The starting design is an antibody Fv, a heavy-chain and a light-chain variable domain, set against a RelE/StbE-family toxin from Verrucomicrobiota. Toxins of this family cut messenger RNA, and bacteria keep them in check with a partner antitoxin. No binding was measured here: every structure and every outcome below is computed by a prediction model. Residues are numbered sequentially along each chain.

Target sequence: MSQATEIYSREFDSVFLKLPPRIRELVEAKIRDLGSHLADFPHRRLKGRSEYRLRAGDYRIIYEFDRARNILYLIAIGHRREVYR

Starting design, heavy chain then light chain: VH: EVQLQESGPSLVKPSQTLSLTCSVTGDSITEDYWSWIRKFPGNKLEYMGYIDTSGDTDYHPSLKSRISITRDTSKNQYYLQLNSVTTEDTATYYCARNGLDYWGQGTSVTVSS VL: DIVLTQSPATLSVTPGDSVSLSCRASQSIQDFLHWYQQKSHESPRLLIKYSSQLESGIPSRFSGSGSGTDFTLSINSVETEDFGMYFCQQSDDVPYTFGGGTKLEIK

Predicted starting complex, target first:
């Protein structure tokens, strides 16, 4: 499967760049895996919302995607107790 | 061509652990997500859970306390363990690639004293 | 869990008839609805993915439509090999869930 085009929000980047290096590596690996399986990935939708969440250790990545265009939108990231809006 | 084959016991006693093996050929289990699904008498299908490319798992909430999905990448196999079974766990068990496009032939498991 | 309700439970037809099978979701699942056929003593076979995308190797007499909550599998001119069970399945959220099935049987 081809890798999805990844589009990052400013909110995502501002938090991501402050994370410890080990956590950034884990997050990058999870996003790459999601982006290589976008159509068949077992997406977990946030209740009552259009966005999805991806677990990376104690962190959660909030995303949306366009399956037809193979695009992954990285919206937000944060600790599991703090990231939900 | 991806092929999956279930193996394991056809009869398990209540309170014991059900253990099944899925043998995969034509794909490496580290390259995809792999699932277990079961079909109860009466044609009800239930998605039980999956193991991802890194070996992490996620399970149906009703099974989370009793289920374990694991793998052995050197054998290209993944496994289902279901603890503390009851007669309500009697079903045909299928392994499948997580897109649910390739399924094993299924193995019938009866839980009975 | 997202509940999928299939109707009718049983559909009796003569080969050559055209039929439609219904699947309704308890909440919007966009187009994340897939259709399977299962014949006696066989594993489920994927027919249609994402509401309307015909899987490779599936005859063109099968088609799917719908989005949101209401979905339809259509079979144009049923053939004798088409009799069996049909299930819908959603992938909008985990756990994936299946409908209760429609049995397509010969009249």
């Amino acid at each position: 499967m081809s890798q999805a085009t990844e589009i990052y929000s400013r909110e995502f980047d501002s938090v991501f760049l402050k994370l410890p290096p080990r956590i950034r590596e884990l997050v990058e690996a999870k996003i790459r895996d999601l982006g290589s399986h976008l159509a068949d990935f077992p997406h977990r939708r946030l209740k009552g919302r259009s966005e999805y969440r991806l677990r990376a250790g104690d962190y959660r990545i909030i995303y949306e995607f366009d399956r037809a265009r193979n695009i992954l939108y990285l919206i937000a990231i944060g600790h599991r107790r703090e990231v939900y809006r | 061509e991806v092929q999956l084959q279930e193996s394991g016991p056809s009869l398990v006693k209540p309170s014991q652990t059900l253990s099944l093996t899925c043998s995969v050929t034509g794909d490496s289990i580290t390259e995809d997500y792999w699932s277990w699904i079961r079909k109860f008498p009466g044609n009800k299908l239930e998605y039980m859970g999956y193991i991802d490319t890194s070996g992490d798992t996620d399970y149906h909430p009703s099974l989370k306390s009793r289920i374990s999905i694991t793998r052995d990448t050197s054998k290209n196999q993944y496994y289902l363990q279901l603890n503390s079974v009851t007669t309500e766990d009697t079903a045909t068990y299928y392994c499948a690639r997580n897109g649910l496009d390739y399924w094993g032939q299924g193995t019938s498991v009866t839980v009975s004293s | 869990d997202i509940v999928l309700t299939q109707s009718p439970a049983t559909l009796s037809v003569t080969p050559g008839d055209s039929v439609s099978l219904s699947c309704r979701a308890s909440q919007s699942i966009q187009d994340f609805l897939h259709w399977y056929q299962q014949k006696s003593h066989e594993s489920p076979r994927l027919l249609i993915k994402y509401s309307s995308q015909l899987e490779s190797g599936i005859p063109s007499r099968f088609s799917g439509s719908g989005s949101g909550t209401d979905f339809t599998l259509s079979i144009n001119s049923v053939e004798t090999e088409d009799f069996g069970m049909y299930f819908c399945q959603q992938s909008d959220d985990v756990p994936y869930t299946f409908g209760g099935g429609t049995k397509l049987e010969i009249k």

In the modelled complex, the two chains share a target loop running from Ala39 to Arg45, with Pro42 near its middle. Heavy-chain Tyr33 and Tyr50 pack on Pro42, as do light-chain Val94 and Tyr96. Around this centre lie charged contacts. Heavy-chain Asp52 and Asp56 form salt bridges with target Lys30, and heavy-chain Asp58 with target Arg44. On the light chain, Asp31 pairs with target Arg67 and Asp92 with target Arg45. This design is the first incumbent, the version each variant must beat.

What happens if light-chain p.Tyr96Gln swaps an aromatic ring for a polar chain in CDR-L3? The substitution is predicted to impair binding, and the incumbent stays. Tyr96 packs on target Pro42, while Gln96 only grazes it. Heavy-chain Asn98 and light-chain Tyr50 gain packing on target Asp40 and Ala39, but that doesn't rescue the variant. The likely reason is that a flexible polar chain covers a proline less well than an aromatic ring.

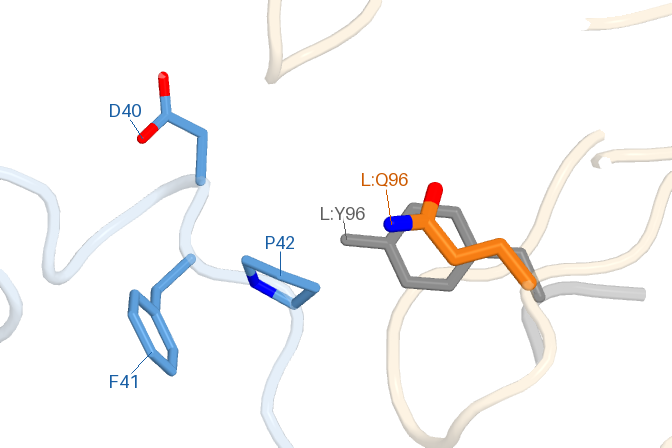
Light-chain p.Tyr96Gln, with the old side chain in gray, the new one in orange and target residues Asp40, Phe41 and Pro42 in blue. These views use one predicted model apiece and draw its polar contacts as dashes; the text follows the consensus of the predictions, so the two can differ.

Does a longer polar side chain matter in CDR-H2, with heavy-chain p.Thr57Gln? Predicted affinity is essentially unchanged, so the incumbent is kept. Before and after, residue 57 uses its backbone to hydrogen-bond target Arg55. Since the side chain doesn't make that contact, exchanging it probably costs little.

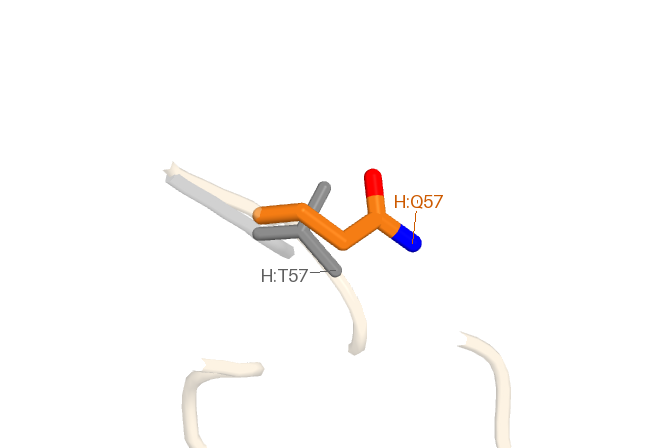
Heavy-chain p.Thr57Gln, where no target residue is close enough to be drawn.

What if two heavy-chain loops change together, with p.Ser54Gln/p.Asn98Asp lengthening a side chain in CDR-H2 and adding a negative charge in CDR-H3? Computed binding goes down sharply, and neither substitution is carried forward. In the incumbent, Ser54 has only slight contact with target Lys30, whereas the Asn98 side chain hydrogen-bonds the backbone of target Asp40. The model settles on no reliable placement for the variant, so its new contacts can't be read. One possible factor is repulsion between the new Asp98 and nearby Asp40, but the pair was not separated.

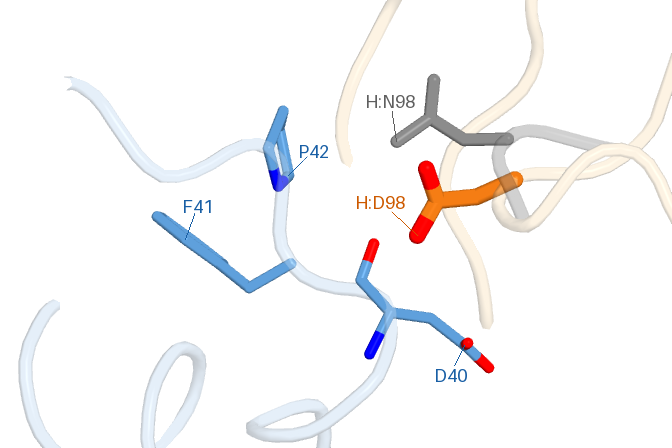
Heavy-chain p.Asn98Asp, with the variant laid onto the earlier design's pose beside target residues Asp40, Phe41 and Pro42.

Could larger aromatics help on both chains, with heavy-chain p.Tyr33Trp/light-chain p.Phe32Trp in CDR-H1 and CDR-L1? This variant is predicted to weaken binding, and the incumbent remains in place. Tyr33 hydrogen-bonds target Asp33 and packs on Asp33, Phe41 and Pro42; light-chain Phe32 packs on target Phe65. No dependable arrangement emerges for either tryptophan. The extra bulk may be hard to fit, though the result can't say at which position.

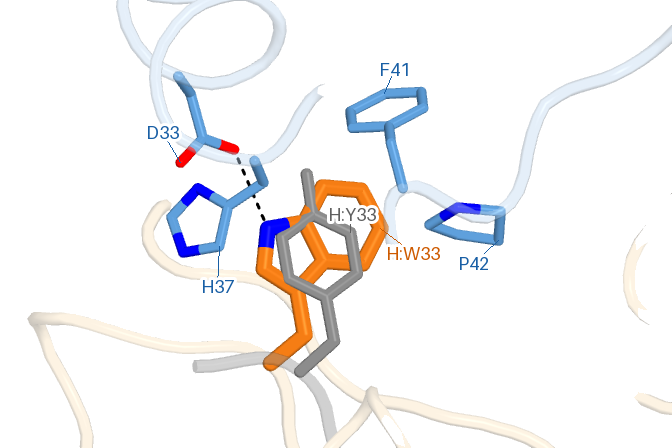
Heavy-chain p.Tyr33Trp, shown with target residues Asp33, His37, Phe41 and Pro42.

How does the interface respond to heavy-chain p.Tyr50Trp/p.Asp58Asn, which enlarges one CDR-H2 side chain and neutralises another? Predicted affinity decreases by a large margin, and both substitutions are dropped. Tyr50 packs on target Pro42, and Asp58 forms a salt bridge with target Arg44. The variant's pose is too uncertain to show what replaces these contacts. Asparagine has no charge with which to keep the salt bridge, which may contribute, but the share owed to Trp50 is unknown.

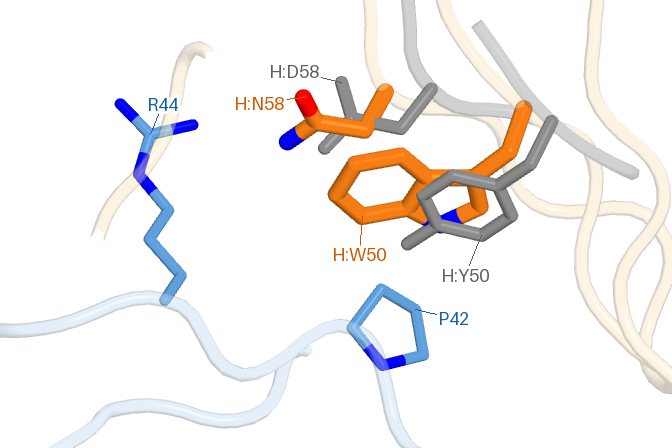
Heavy-chain p.Tyr50Trp/p.Asp58Asn, shown with target residues Pro42 and Arg44.

What follows when heavy-chain p.Asn98Ile/light-chain p.Phe32His makes CDR-H3 more greasy and CDR-L1 more polar? Together they are predicted to improve binding, and both pass into the new incumbent. Asn98 gives up its hydrogen bond to the backbone of target Asp40, and Ile98 packs on Asp40 and Pro42 instead. Light-chain His32 loses the packing on target Phe65 and keeps only light contact with Tyr52, Phe65 and Arg67. Heavy-chain Tyr33 also gains packing on target His37. The hydrophobic contact of Ile98 with Pro42 is a plausible source of the gain, but the two substitutions were never tested apart.

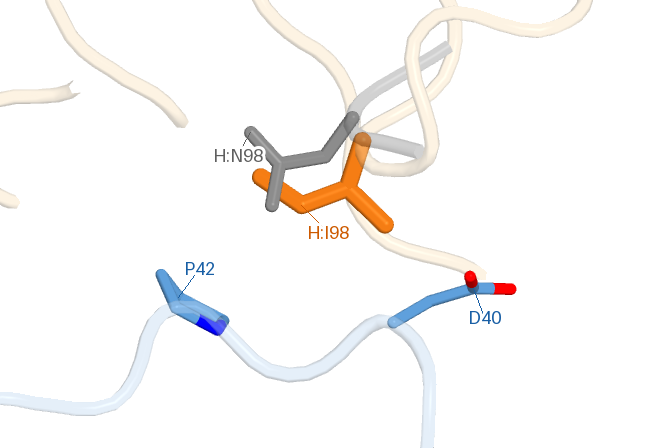
Heavy-chain p.Asn98Ile, shown with target residues Asp40 and Pro42.

Can one extra methylene group in CDR-L3 make a difference, with light-chain p.Val94Ile? Yes: computed binding goes up, and Ile94 joins the incumbent. Val94 already packs on target Pro42 and Arg44, and its backbone bonds the backbone of His43. Ile94 keeps all of this and adds packing on His43. The slightly larger hydrophobic side chain probably fills the surface a little better, without disturbing the backbone pairing.

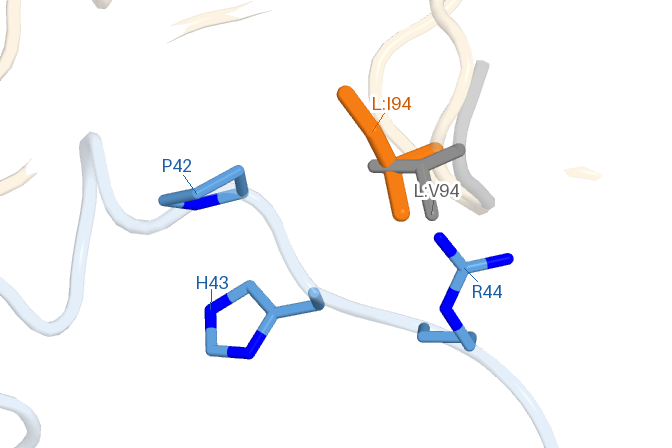
Light-chain p.Val94Ile, shown with target residues Pro42, His43 and Arg44.

Is a longer acid as good as a shorter one in CDR-H2, with heavy-chain p.Asp56Glu? The model predicts no real change in binding, and Asp56 stays. Either acid forms a salt bridge with target Lys30. The same charge making the same contact is a reasonable explanation for the level result.

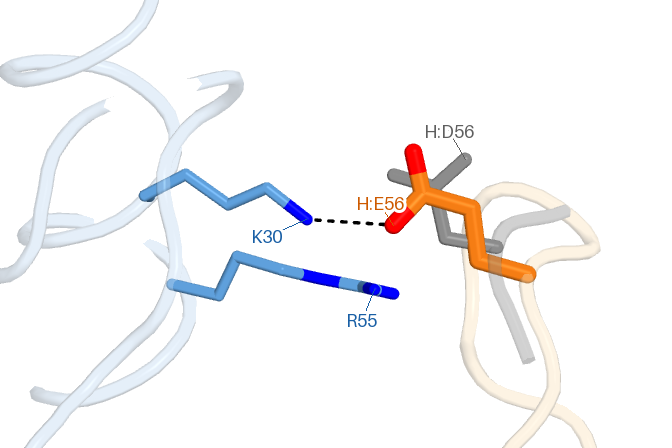
Heavy-chain p.Asp56Glu, shown with target residues Lys30 and Arg55.

What if heavy-chain p.Thr57Ile/light-chain p.Asp93Ser puts a hydrophobic residue in CDR-H2 and removes a charge from CDR-L3? Predicted affinity holds about level, and neither change is kept. Thr57, which only brushes target Arg55 in this incumbent, becomes Ile57 with a backbone hydrogen bond to it. At light-chain position 93, both Asp and Ser hydrogen-bond the backbone of target Arg45 through their side chains and pack on that residue. Serine is small and polar enough to preserve the contact, so the negative charge here is perhaps not essential.

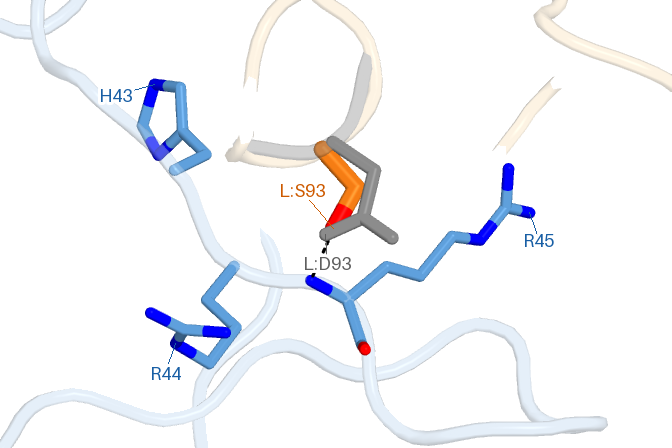
Light-chain p.Asp93Ser, shown with target residues His43, Arg44 and Arg45.

Does shortening a polar side chain in CDR-L2 matter, with light-chain p.Gln53Thr? It leaves predicted binding about where it was, and the incumbent is unchanged. Gln53 has only a marginal contact with target Arg67, and Thr53 has no lasting one. With so little to lose, a neutral result is unsurprising.

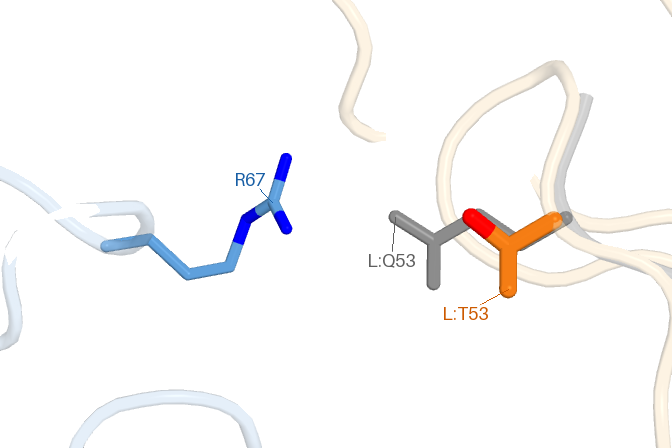
Light-chain p.Gln53Thr, shown with target residue Arg67.

Can an aromatic ring stand in for an acid in CDR-L3, with light-chain p.Asp92Tyr? This substitution is predicted to weaken binding greatly, and Asp92 is retained. Asp92 forms a salt bridge with target Arg45, packs on it and hydrogen-bonds target Tyr52. Tyr92 keeps only the packing, and the hydrogen bond from light-chain Gln30 to Tyr52 disappears too. New packing by heavy-chain Thr53 on target Asp33 doesn't compensate. The loss of a negative charge facing an arginine is the likeliest cause.

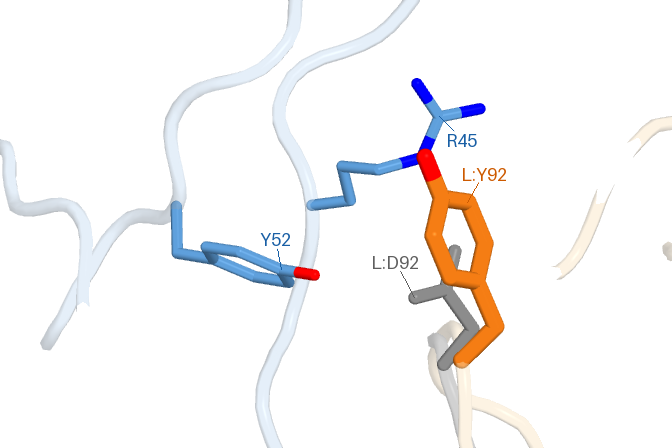
Light-chain p.Asp92Tyr, shown with target residues Arg45 and Tyr52.

What do heavy-chain p.Tyr33Leu/p.Asp58Glu do, trading an aromatic for an aliphatic in CDR-H1 and extending an acid in CDR-H2? They are predicted to impair binding, and the incumbent survives. Leu33 packs on target His37 and Phe41 but loses the hydrogen bond to Asp33 and the packing on Asp33 and Pro42. Glu58 moves its salt bridge from target Arg44 to Arg55. Heavy-chain Asp32 gains a hydrogen bond to target His37, while heavy-chain Asp52 now lies near the like-charged target Asp33. Leucine cannot replace tyrosine's polar contact, which may explain part of the loss; the effect of Glu58 remains unresolved.

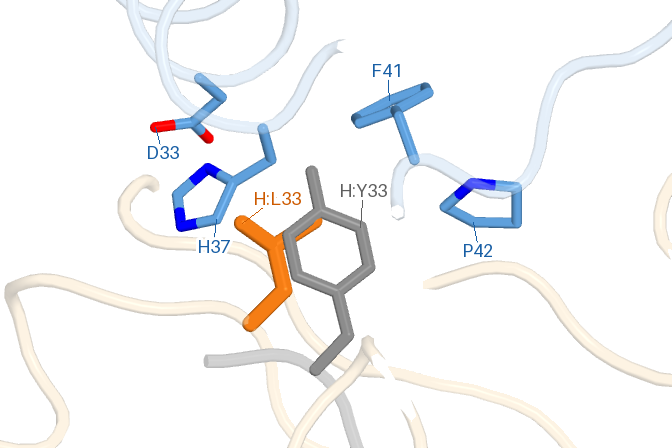
Heavy-chain p.Tyr33Leu, shown with target residues Asp33, His37, Phe41 and Pro42.

How does the design take heavy-chain p.Thr57Asp/light-chain p.Asp93Phe, an added acid in CDR-H2 and a large ring in place of an acid in CDR-L3? Computed binding falls steeply, and both are rejected. Asp57 makes a backbone hydrogen bond to target Arg55. Phe93 still packs on target Arg45 but loses the side-chain hydrogen bond to its backbone. Neighbouring light-chain Ile94 also loses its packing on Pro42 and its backbone pairing with His43. Phenylalanine's bulk and lack of a polar group may underlie this disruption, although Asp57 came with it.

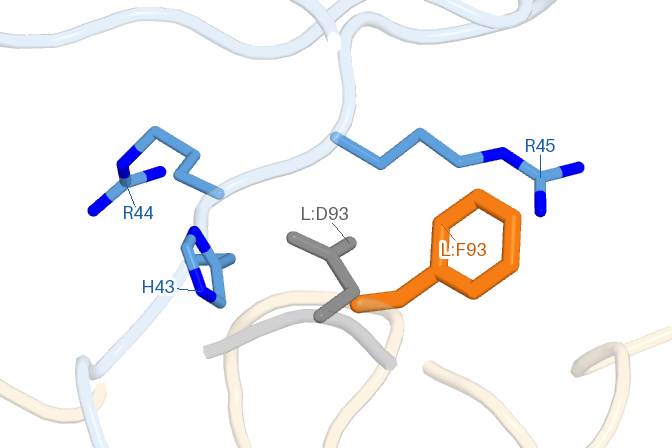
Light-chain p.Asp93Phe, shown with target residues His43, Arg44 and Arg45.

What if heavy-chain p.Asp32Gln/p.Thr57Ala removes a charge from CDR-H1 and trims a side chain in CDR-H2? The pair is predicted to strengthen binding, and both substitutions enter the incumbent. The contacts don't explain why. Gln32 touches target His37 as lightly as Asp32 did, Ala57 has no lasting contact, and heavy-chain Asp56 even loses its salt bridge with target Lys30. Which substitution brings the benefit is unknown.

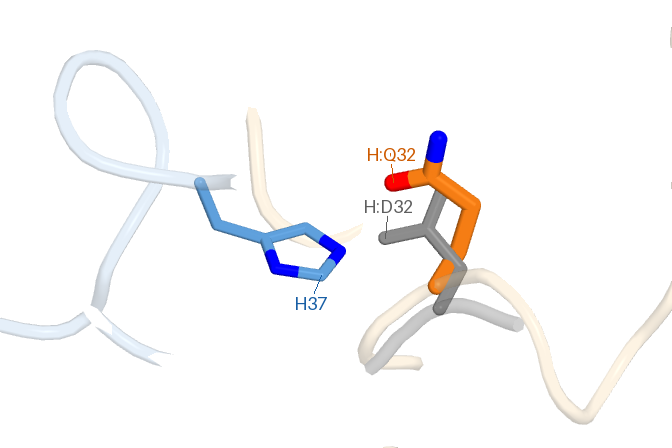
Heavy-chain p.Asp32Gln, shown with target residue His37.

Would a small polar residue serve in CDR-L3, with light-chain p.Asp92Thr? Predicted affinity drops heavily, so Asp92 stays. Thr92 only skims target His43, Arg45 and Tyr52, and the salt bridge and hydrogen bond made by Asp92 are gone. Light-chain Gln30 again loses its bond to Tyr52. As with Tyr92, the missing negative charge is the simplest explanation.

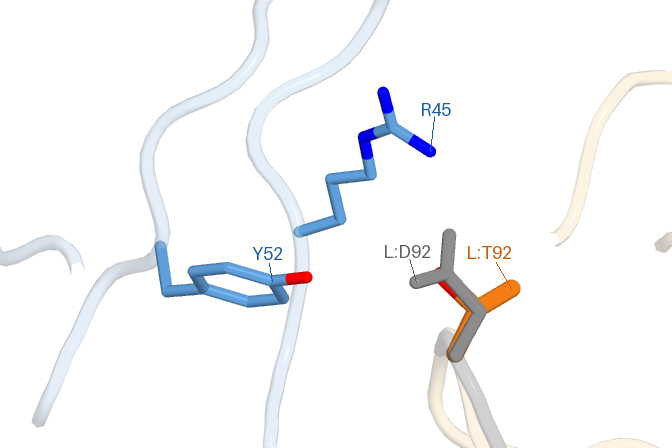
Light-chain p.Asp92Thr, shown with target residues Arg45 and Tyr52.

The overall best is therefore the incumbent carrying heavy-chain p.Asp32Gln/p.Thr57Ala/p.Asn98Ile and light-chain p.Phe32His/p.Val94Ile. Its predicted binding is far better than that of the starting design.

Final design, heavy chain then light chain: VH: EVQLQESGPSLVKPSQTLSLTCSVTGDSITEQYWSWIRKFPGNKLEYMGYIDTSGDADYHPSLKSRISITRDTSKNQYYLQLNSVTTEDTATYYCARIGLDYWGQGTSVTVSS VL: DIVLTQSPATLSVTPGDSVSLSCRASQSIQDHLHWYQQKSHESPRLLIKYSSQLESGIPSRFSGSGSGTDFTLSINSVETEDFGMYFCQQSDDIPYTFGGGTKLEIK

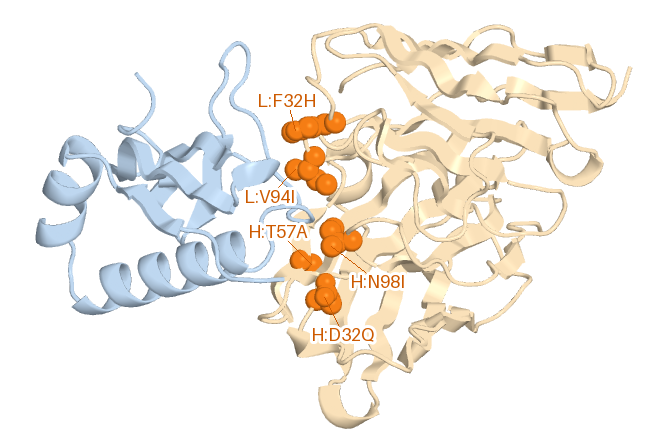
The whole final complex, with the target in pale blue, the binder in pale orange and the side chains that differ from the start as orange spheres.

What, then, does this target want from a binder? The predictions favor a snug, largely hydrophobic cover over Pro42, flanked by acids that meet the target's arginines. Light-chain Tyr96 is better aromatic than polar, and light-chain position 94 favors a branched aliphatic, Ile over Val. Heavy-chain Ile98 fits the same pattern, though its gain arrived together with light-chain His32.

The clearest charge requirement is at light-chain position 92: aspartate meets Arg45 and Tyr52, and neither Tyr nor Thr replaces it. Light-chain position 93 appears to need a small side chain that can bond the backbone of Arg45; Ser is tolerated alongside a second change, while Phe appears in a much weaker pair. On the heavy chain, keeping Tyr33, Tyr50 and Asp58 looks prudent, since every variant altering them is predicted to be worse, but always in combination.

Other positions are more forgiving. Heavy-chain position 56 accepts either acid, and light-chain position 53 matters little. Heavy-chain position 57 takes Gln without loss, and Ala appears in an improved pair. The main things to avoid are losing the acid that faces Arg45, giving up aromatic cover on Pro42 and, more tentatively, placing an acid at heavy-chain position 98 beside Asp40.